# Side-chain swaps in a minibinder against prefoldin subunit beta

The target was prefoldin subunit beta from Candidatus Pacearchaeota.

Target sequence: MDQEKIQELQVLERNLQNFSMQRQAFQMELNEAENALNEIKNSSSDIYKMTGTIMIKADKEKTVKELEEKKKLLEMRISSIEKQESLVSSNAEKIRKEIEKDKK

Starting binder: SDSDEEAAKLALYSAFNDLLSKVEEIRKKGAMSEEDEELFDEIEAAVDKVVNSEDTPIDSSALNKLKKLVKALDDRLSKISAEEDS

In silico complex, binder last:
């Protein structure tokens, strides 16, 4: 029967689920970085970060630069994962059609 | 062939995601050299062009060359991580 094709399809579908979970996690991180950047831009006050139980004054310009670097890396990861999802989804659909052709 | 191009793109994107994780790690340690940052910028620009290539076929030889460059930087950064531990 088409047991090998069915197993291949199951692997591809698992990979798609894993990519979707990764993309959602990176999107949440991206949203957090964007929110932090927006709060820094909307405030003229000094900013602080928690280190353990102590709050330390943070360098605003350095923090913005670090957040923008993180944002850029996250955008690249999300874009790459979306393309991986598209390619794997196309392959999975091709295998589904092959299985359906054999069903008679 | 379209199948070879798709396989090469998938391999490239997977290698690039691994590189992104390594770059983030090495940056947190403050161990990214200027030369490695420049190479990463070149890689990112090339991958971005591949990612945003909507209807244009891309030569699988070019994709494999870019993948090799991605792996070379990843390997170099992995050696930096190991040396920082010694």
């Amino acid at each position: 029967m088409d047991q090998e094709k069915i197993q291949e399809l199951q692997v591809l579908e698992r990979n798609l689920q894993n990519f979707s979970m990764q993309r959602q996690a990176f999107q949440m991180e991206l949203n957090e970085a964007e929110n932090a950047l927006n709060e820094i831009k909307n405030s003229s006050s000094d900013i602080y970060k928690m280190t353990g139980t102590i709050m330390i004054k943070a360098d605003k310009e350095k923090t913005v630069k670090e957040l923008e670097e993180k944002k850029k890396l996250l955008e690249m990861r999300i874009s790459s994962i979306e393309k991986q999802e598209s390619l794997v989804s196309s392959n999975a659909e091709k295998i589904r059609k092959e299985i359906e052709k054999d069903k008679k | 062939s379209d199948s070879d191009e798709e396989a090469a793109k998938l391999a490239l994107y997977s290698a690039f995601n691994d590189l992104l994780s390594k770059v983030e790690e090495i940056r947190k340690k403050g161990a990214m050299s200027e030369e490695d940052e420049e190479l990463f910028d070149e890689i990112e620009a090339a991958v971005d062009k591949v990612v945003n290539s909507e209807d244009t076929p891309i030569d699988s030889s070019a994709l494999n060359k870019l993948k090799k460059l991605v792996k070379a930087l990843d390997d170099r950064l992995s050696k930096i991580s190991a040396e920082e531990d010694s």

All structures and binding outcomes here were predicted by computer, and none was measured.

## Lys9→Gln/Leu10→Met

The predicted outcome for Lys9→Gln/Leu10→Met, compared with the starting binder, was a gain. On the binder's first helix, Gln9 packed against the target's Leu87, which lysine had only grazed. Met10 kept leucine's contacts with target Gln84 and Leu87 and reached Phe19, though it missed Val88 in this model. Flexible, nonpolar methionine plausibly suited that greasy patch, but either swap could have helped. This variant became the parent sequence.

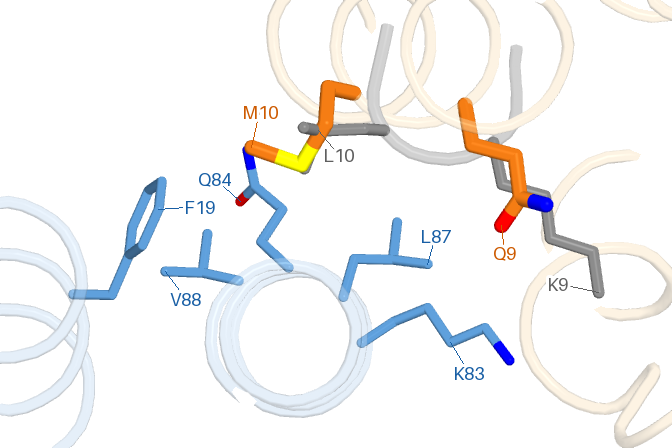
Lys9→Gln/Leu10→Met near target Phe19, Gln84, Leu87 and Val88, with old side chains gray, new ones orange and target residues blue. Each close-up shows one of several predicted models, with close polar atoms joined by dashes; the discussion ignores those that don't recur across predictions.

## Tyr13→Leu

Built into the parent sequence, Tyr13→Leu tightened predicted binding. Both side chains lay against the target's Lys83 and Gln84, so the contacts did not explain the gain. Leucine favors helices more than tyrosine does, which may have steadied the first helix. The swap was carried forward.

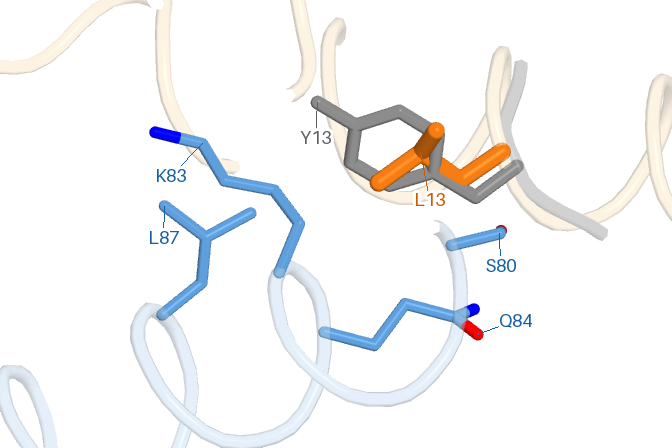
Tyr13→Leu beside target Ser80, Lys83, Gln84 and Leu87.

## Arg27→Asn/Glu44→Met

The computed effect of Arg27→Asn/Glu44→Met on binding was neutral. Asn27 gave up only faint contacts with the target's Glu69 and Leu73. On the binder's second helix, Met44 traded a salt bridge to target Lys72 for packing against Lys72 and Leu73, while keeping Met76. That methionine also gained binder Asp48 as a neighbor and lost binder Leu20. The exchanges may have canceled out, and the parent sequence stayed.

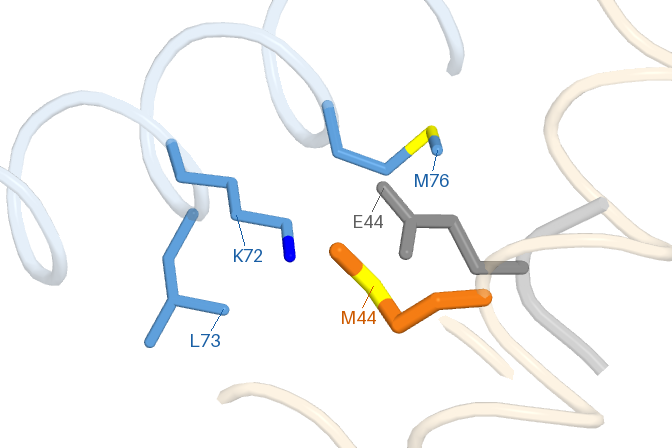
Glu44→Met beside target Lys72, Leu73 and Met76.

## Met10→Arg/Arg27→Lys

The Met10→Arg/Arg27→Lys variant was expected to bind far more weakly than the parent sequence. In the parent's model, Met10 touched the target's Phe19, Gln84, Leu87 and Val88, whereas arginine kept only Val88. Lys27 made no lasting contact. Binder Asn17 also lost its hydrogen bond to target Gln84, and binder Glu24 its salt bridge to target Arg77. A charge in the nonpolar patch seemed the likelier cause, and both swaps were dropped.

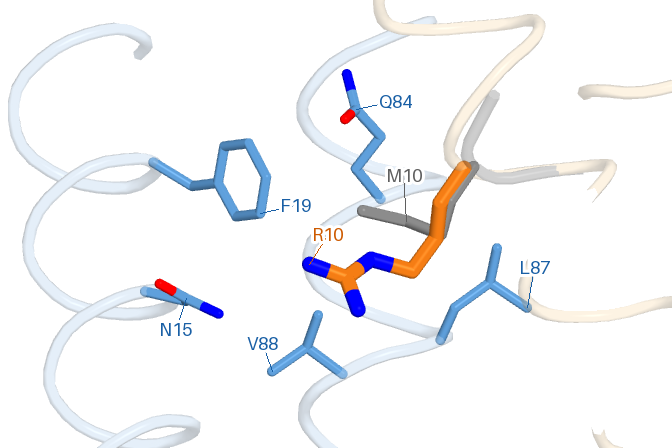
Met10→Arg among target Phe19, Gln84, Leu87 and Val88.

## Met10→Gln/Leu20→Asp

For Met10→Gln/Leu20→Asp, the predicted result was a large loss, and the binder could not be placed reliably. In the parent sequence, Met10 had covered the target's Phe19 patch, and Leu20 had rested on target Met76 and Arg77. Making both polar probably removed much of the first helix's hydrophobic grip. Neither swap was kept.

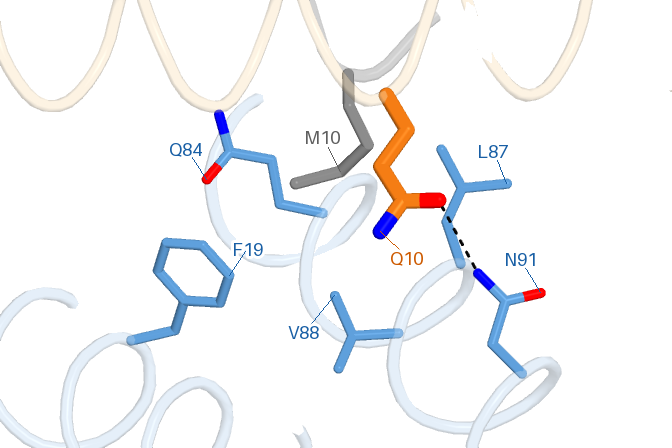
Met10→Gln near target Phe19, Gln84, Leu87 and Val88.

## Val50→Ala

Introducing Val50→Ala preserved modelled binding. On the second helix, valine had just brushed the target's Lys83, and alanine made no consistent contact. Binder Val51 gained a backbone hydrogen bond to Lys83 but left target Ser79, and binder Glu44 lost its salt bridge to target Lys72. Position 50 appeared peripheral, and the parent sequence was retained.

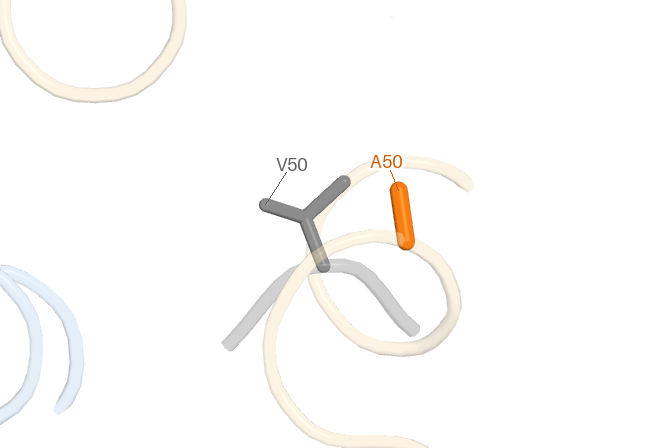
Val50→Ala, with no target residue near enough to draw.

## Met10→Asp/Asn17→Arg

The predicted effect of Met10→Asp/Asn17→Arg was strongly unfavorable, with no trustworthy binding arrangement. Aspartate put a short, charged group where methionine had met the target's Phe19, Leu87 and Val88. Arginine replaced a compact hydrogen-bond partner for target Ser80 and Gln84 and may have been too long there. Either could have been responsible, and the variant was discarded.

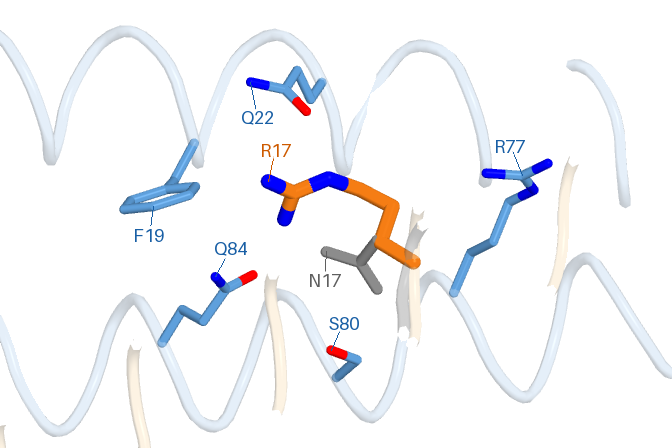
Asn17→Arg, laid onto the parent's pose, near target Arg77, Ser80 and Gln84.

## Met10→Trp/Leu20→His

The Met10→Trp/Leu20→His variant was predicted to bind much less well than the parent sequence, and its position on the target was uncertain. Tryptophan is hydrophobic, but its rigid rings may not have fitted between the target's Phe19 and Leu87 as methionine had. Histidine offered a more polar surface than leucine to target Met76 and Arg77. The two effects could not be separated, and neither swap stayed.

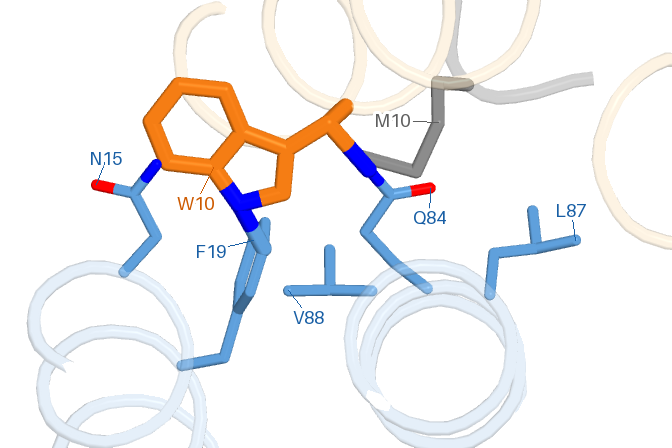
Met10→Trp among target Asn15, Phe19, Gln84, Leu87 and Val88.

## Leu13→Asn/Glu24→Arg

Against the parent sequence, Leu13→Asn/Glu24→Arg came out as a large predicted loss, with no dependable model of the complex. Asparagine, polar and poor at forming helices, replaced the leucine lying on the target's Lys83 and Gln84. Glu24 had touched target Leu73 and paired with Arg77, so arginine there presumably turned attraction into repulsion. The pair was set aside.

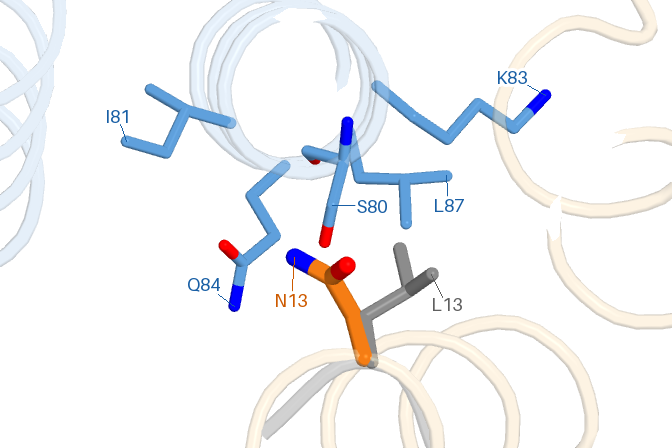
Leu13→Asn, laid onto the parent's pose, near target Ser80, Lys83 and Gln84.

## Leu13→Trp/Glu44→Asp

Adding Leu13→Trp/Glu44→Asp left computed binding about level. Trp13 kept the target's Lys83 and Gln84 and added Ser80, suggesting room for a large side chain. The shorter Asp44 held the salt bridge to target Lys72 but no longer reached Met76. Binder Phe16, Leu20 and Arg27 picked up target Ser80, Leu73 and Glu69, respectively, without a net benefit. The parent sequence remained unchanged.

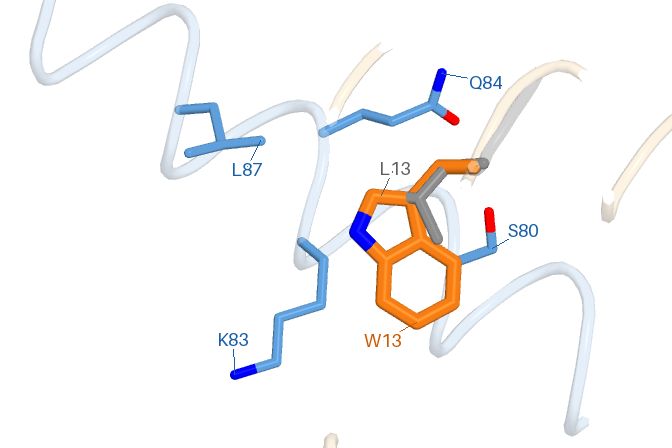
Leu13→Trp beside target Ser80, Lys83, Gln84 and Leu87.

## Phe16→His/Ser21→Val

The modelled effect of Phe16→His/Ser21→Val on binding was unfavorable. Phenylalanine had packed against the target's Met76, while the smaller, more polar histidine only skimmed Met76 and Ser80. Valine, lacking a hydroxyl, could not keep serine's hydrogen bond to target Arg77. Binder Glu6 also slipped off target Leu87, and binder Glu44 lost its salt bridge to target Lys72. Both swaps plausibly contributed, and both were dropped.

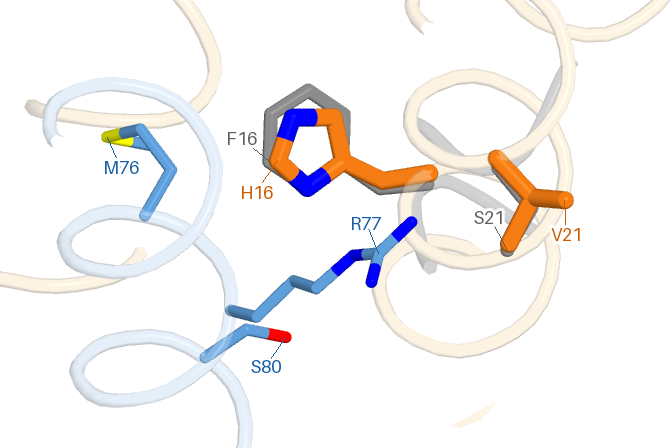
Phe16→His/Ser21→Val near target Met76, Arg77 and Ser80.

## Glu6→Trp/Asn17→Asp

The Glu6→Trp/Asn17→Asp variant was expected to bind more strongly than the parent sequence. Near the start of the first helix, Glu6 had touched the target's Leu87 and formed a salt bridge with Lys94. Tryptophan gave up that bridge but spread over target Leu12, Leu87, Val88 and Asn91, and hydrogen-bonded to the Leu87 backbone. Asp17 kept asparagine's hydrogen bonds to target Ser80 and Gln84.

Elsewhere, binder Phe16, Arg27 and Ile58 gained target Ser80, Glu69 and Lys83, respectively. Broader hydrophobic coverage by Trp6 was an appealing explanation, though that swap was never tested alone. This variant became the parent sequence.

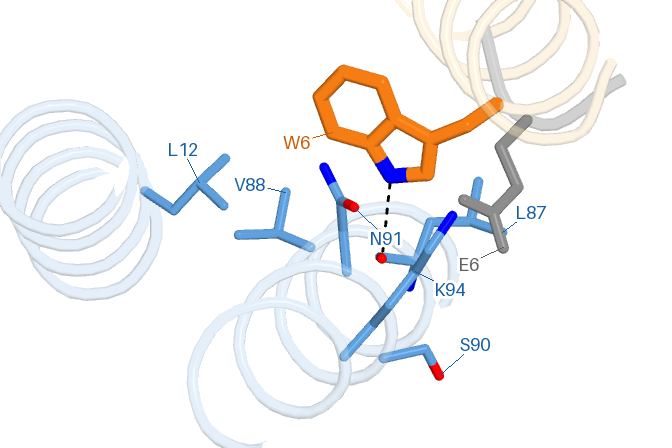
Glu6→Trp near target Leu12, Leu87, Val88, Asn91 and Lys94.

## Arg27→Met/Val51→Ser

The predicted outcome for Arg27→Met/Val51→Ser was a large loss. Met27 kept arginine's contact with the target's Glu69 and added Leu73. On the second helix, Ser51 stayed against target Ser79 but lost valine's contact with Lys83. Binder Val23 gained target Leu73, while binder Phe40 and Asp41 engaged target Lys72, the aspartate through a salt bridge. Losing valine's nonpolar surface may have mattered, but the contacts did not explain so steep a drop. Neither swap was kept.

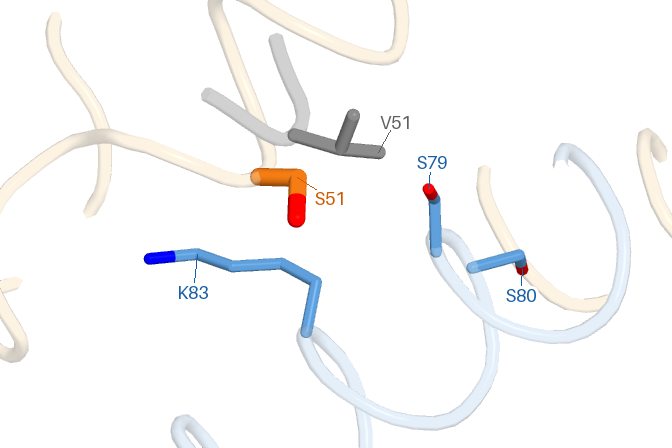
Val51→Ser beside target Ser79, Ser80 and Lys83.

## Glu24→Gln

Placed in the parent sequence, Glu24→Gln left predicted binding essentially unchanged. Glutamine still lay against the target's Leu73 but could not form the salt bridge to Arg77. Binder Trp6, Phe16 and Arg27 also let go of target Leu12, Ser80 and Glu69, respectively. The bridge thus looked dispensable, perhaps because exposed charge pairs gain little over contact with water. The parent kept Glu24.

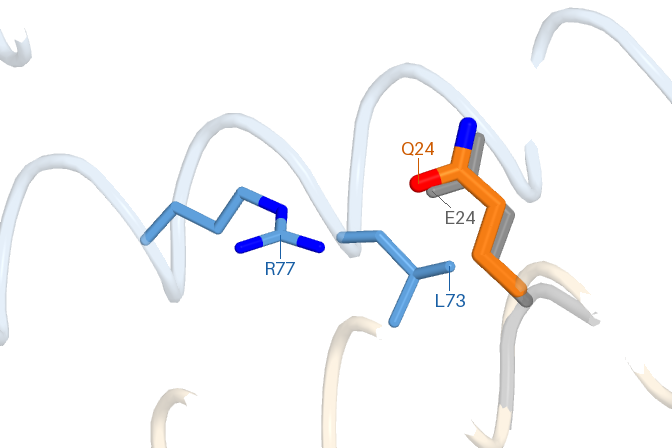
Glu24→Gln beside target Leu73 and Arg77.

## Phe40→Glu/Asp48→Glu

The computed effect of Phe40→Glu/Asp48→Glu was unfavorable. On the second helix, Phe40 had covered the target's Leu73 and Met76, whereas glutamate only grazed them and Lys72. Binder residue 48 made no lasting contact in either form, so the missing ring was the likelier cause. New salt bridges from binder Arg27 to target Glu69 and binder Asp41 to target Lys72 did not compensate. The variant was discarded.

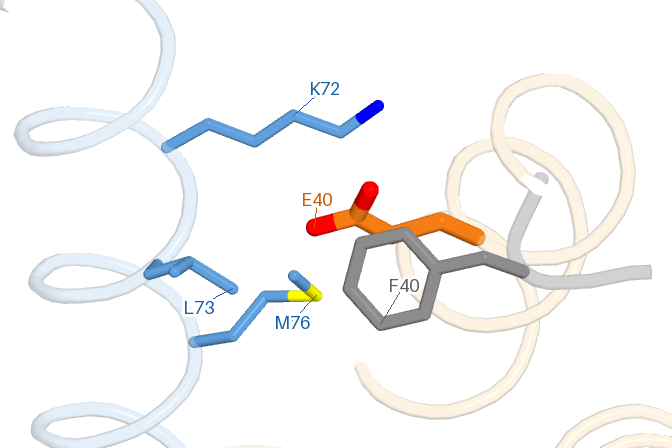
Phe40→Glu beside target Lys72, Leu73 and Met76.

## Leu20→Tyr/Glu24→Gln

The Leu20→Tyr/Glu24→Gln variant was predicted to bind far more weakly than the parent sequence, with no convincing placement on the target. Glu24→Gln alone had been neutral in this same parent, which pointed to Tyr20 or its combination with Gln24. The long aromatic side chain probably did not fit where leucine had nestled against the target's Met76 and Arg77. The pair was not adopted.

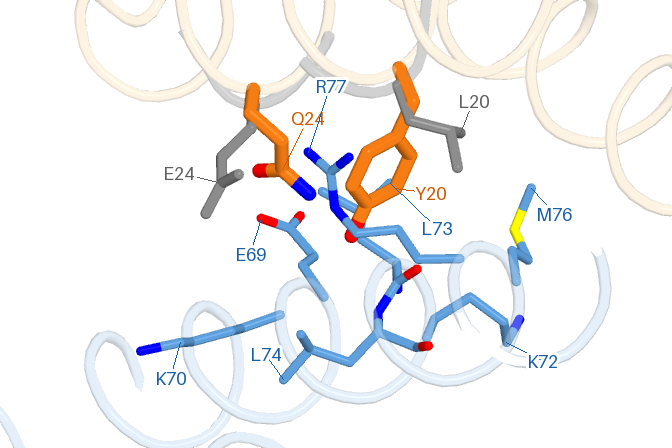
Leu20→Tyr/Glu24→Gln, laid onto the parent's pose, near target Leu73, Met76 and Arg77.

## The resulting design

The best design carried Glu6→Trp/Lys9→Gln/Leu10→Met/Tyr13→Leu/Asn17→Asp. It was predicted to bind far better than the starting binder, with a confidently modelled interface.

Final binder: SDSDEWAAQMALLSAFDDLLSKVEEIRKKGAMSEEDEELFDEIEAAVDKVVNSEDTPIDSSALNKLKKLVKALDDRLSKISAEEDS

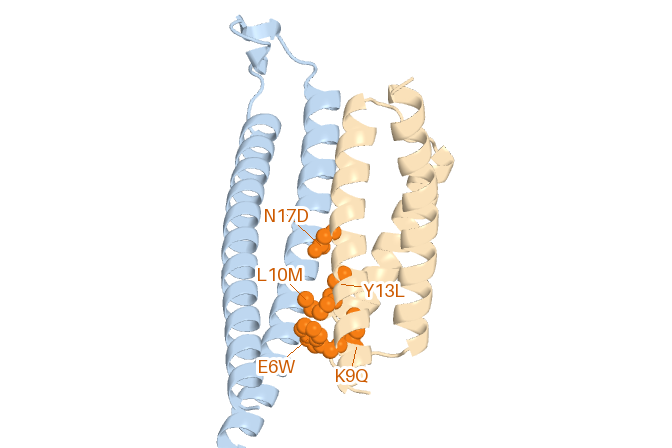
The whole final complex, with the target pale blue, the binder pale orange and the side chains that differ from the start as orange spheres.

## What this target wants from a binder

The predictions favored well-fitted hydrophobic side chains on two target patches. Around the target's Phe19, Leu87 and Val88, that meant a large aromatic at binder position 6 and flexible methionine at 10, with Gln9 alongside. Around the target's Leu73 and Met76, it meant binder Phe16, Leu20 and Phe40. Between the patches, leucine at binder position 13 beat tyrosine, and valine at 51 looked worth keeping against target Lys83.

The favored polar residues were compact: binder Asp17 or Asn17 for target Ser80 and Gln84, and binder Ser21 for target Arg77. Salt bridges from binder positions 24 and 44 appeared optional, and position 50 accepted a smaller side chain.

The predictions argued against polar, charged or bulky aromatic residues at binder positions 10 and 20, against polar replacements at 13, 16, 40 and 51, and against arginine at 17 or 24. Those warnings all came from paired swaps, so each position's share remained an inference.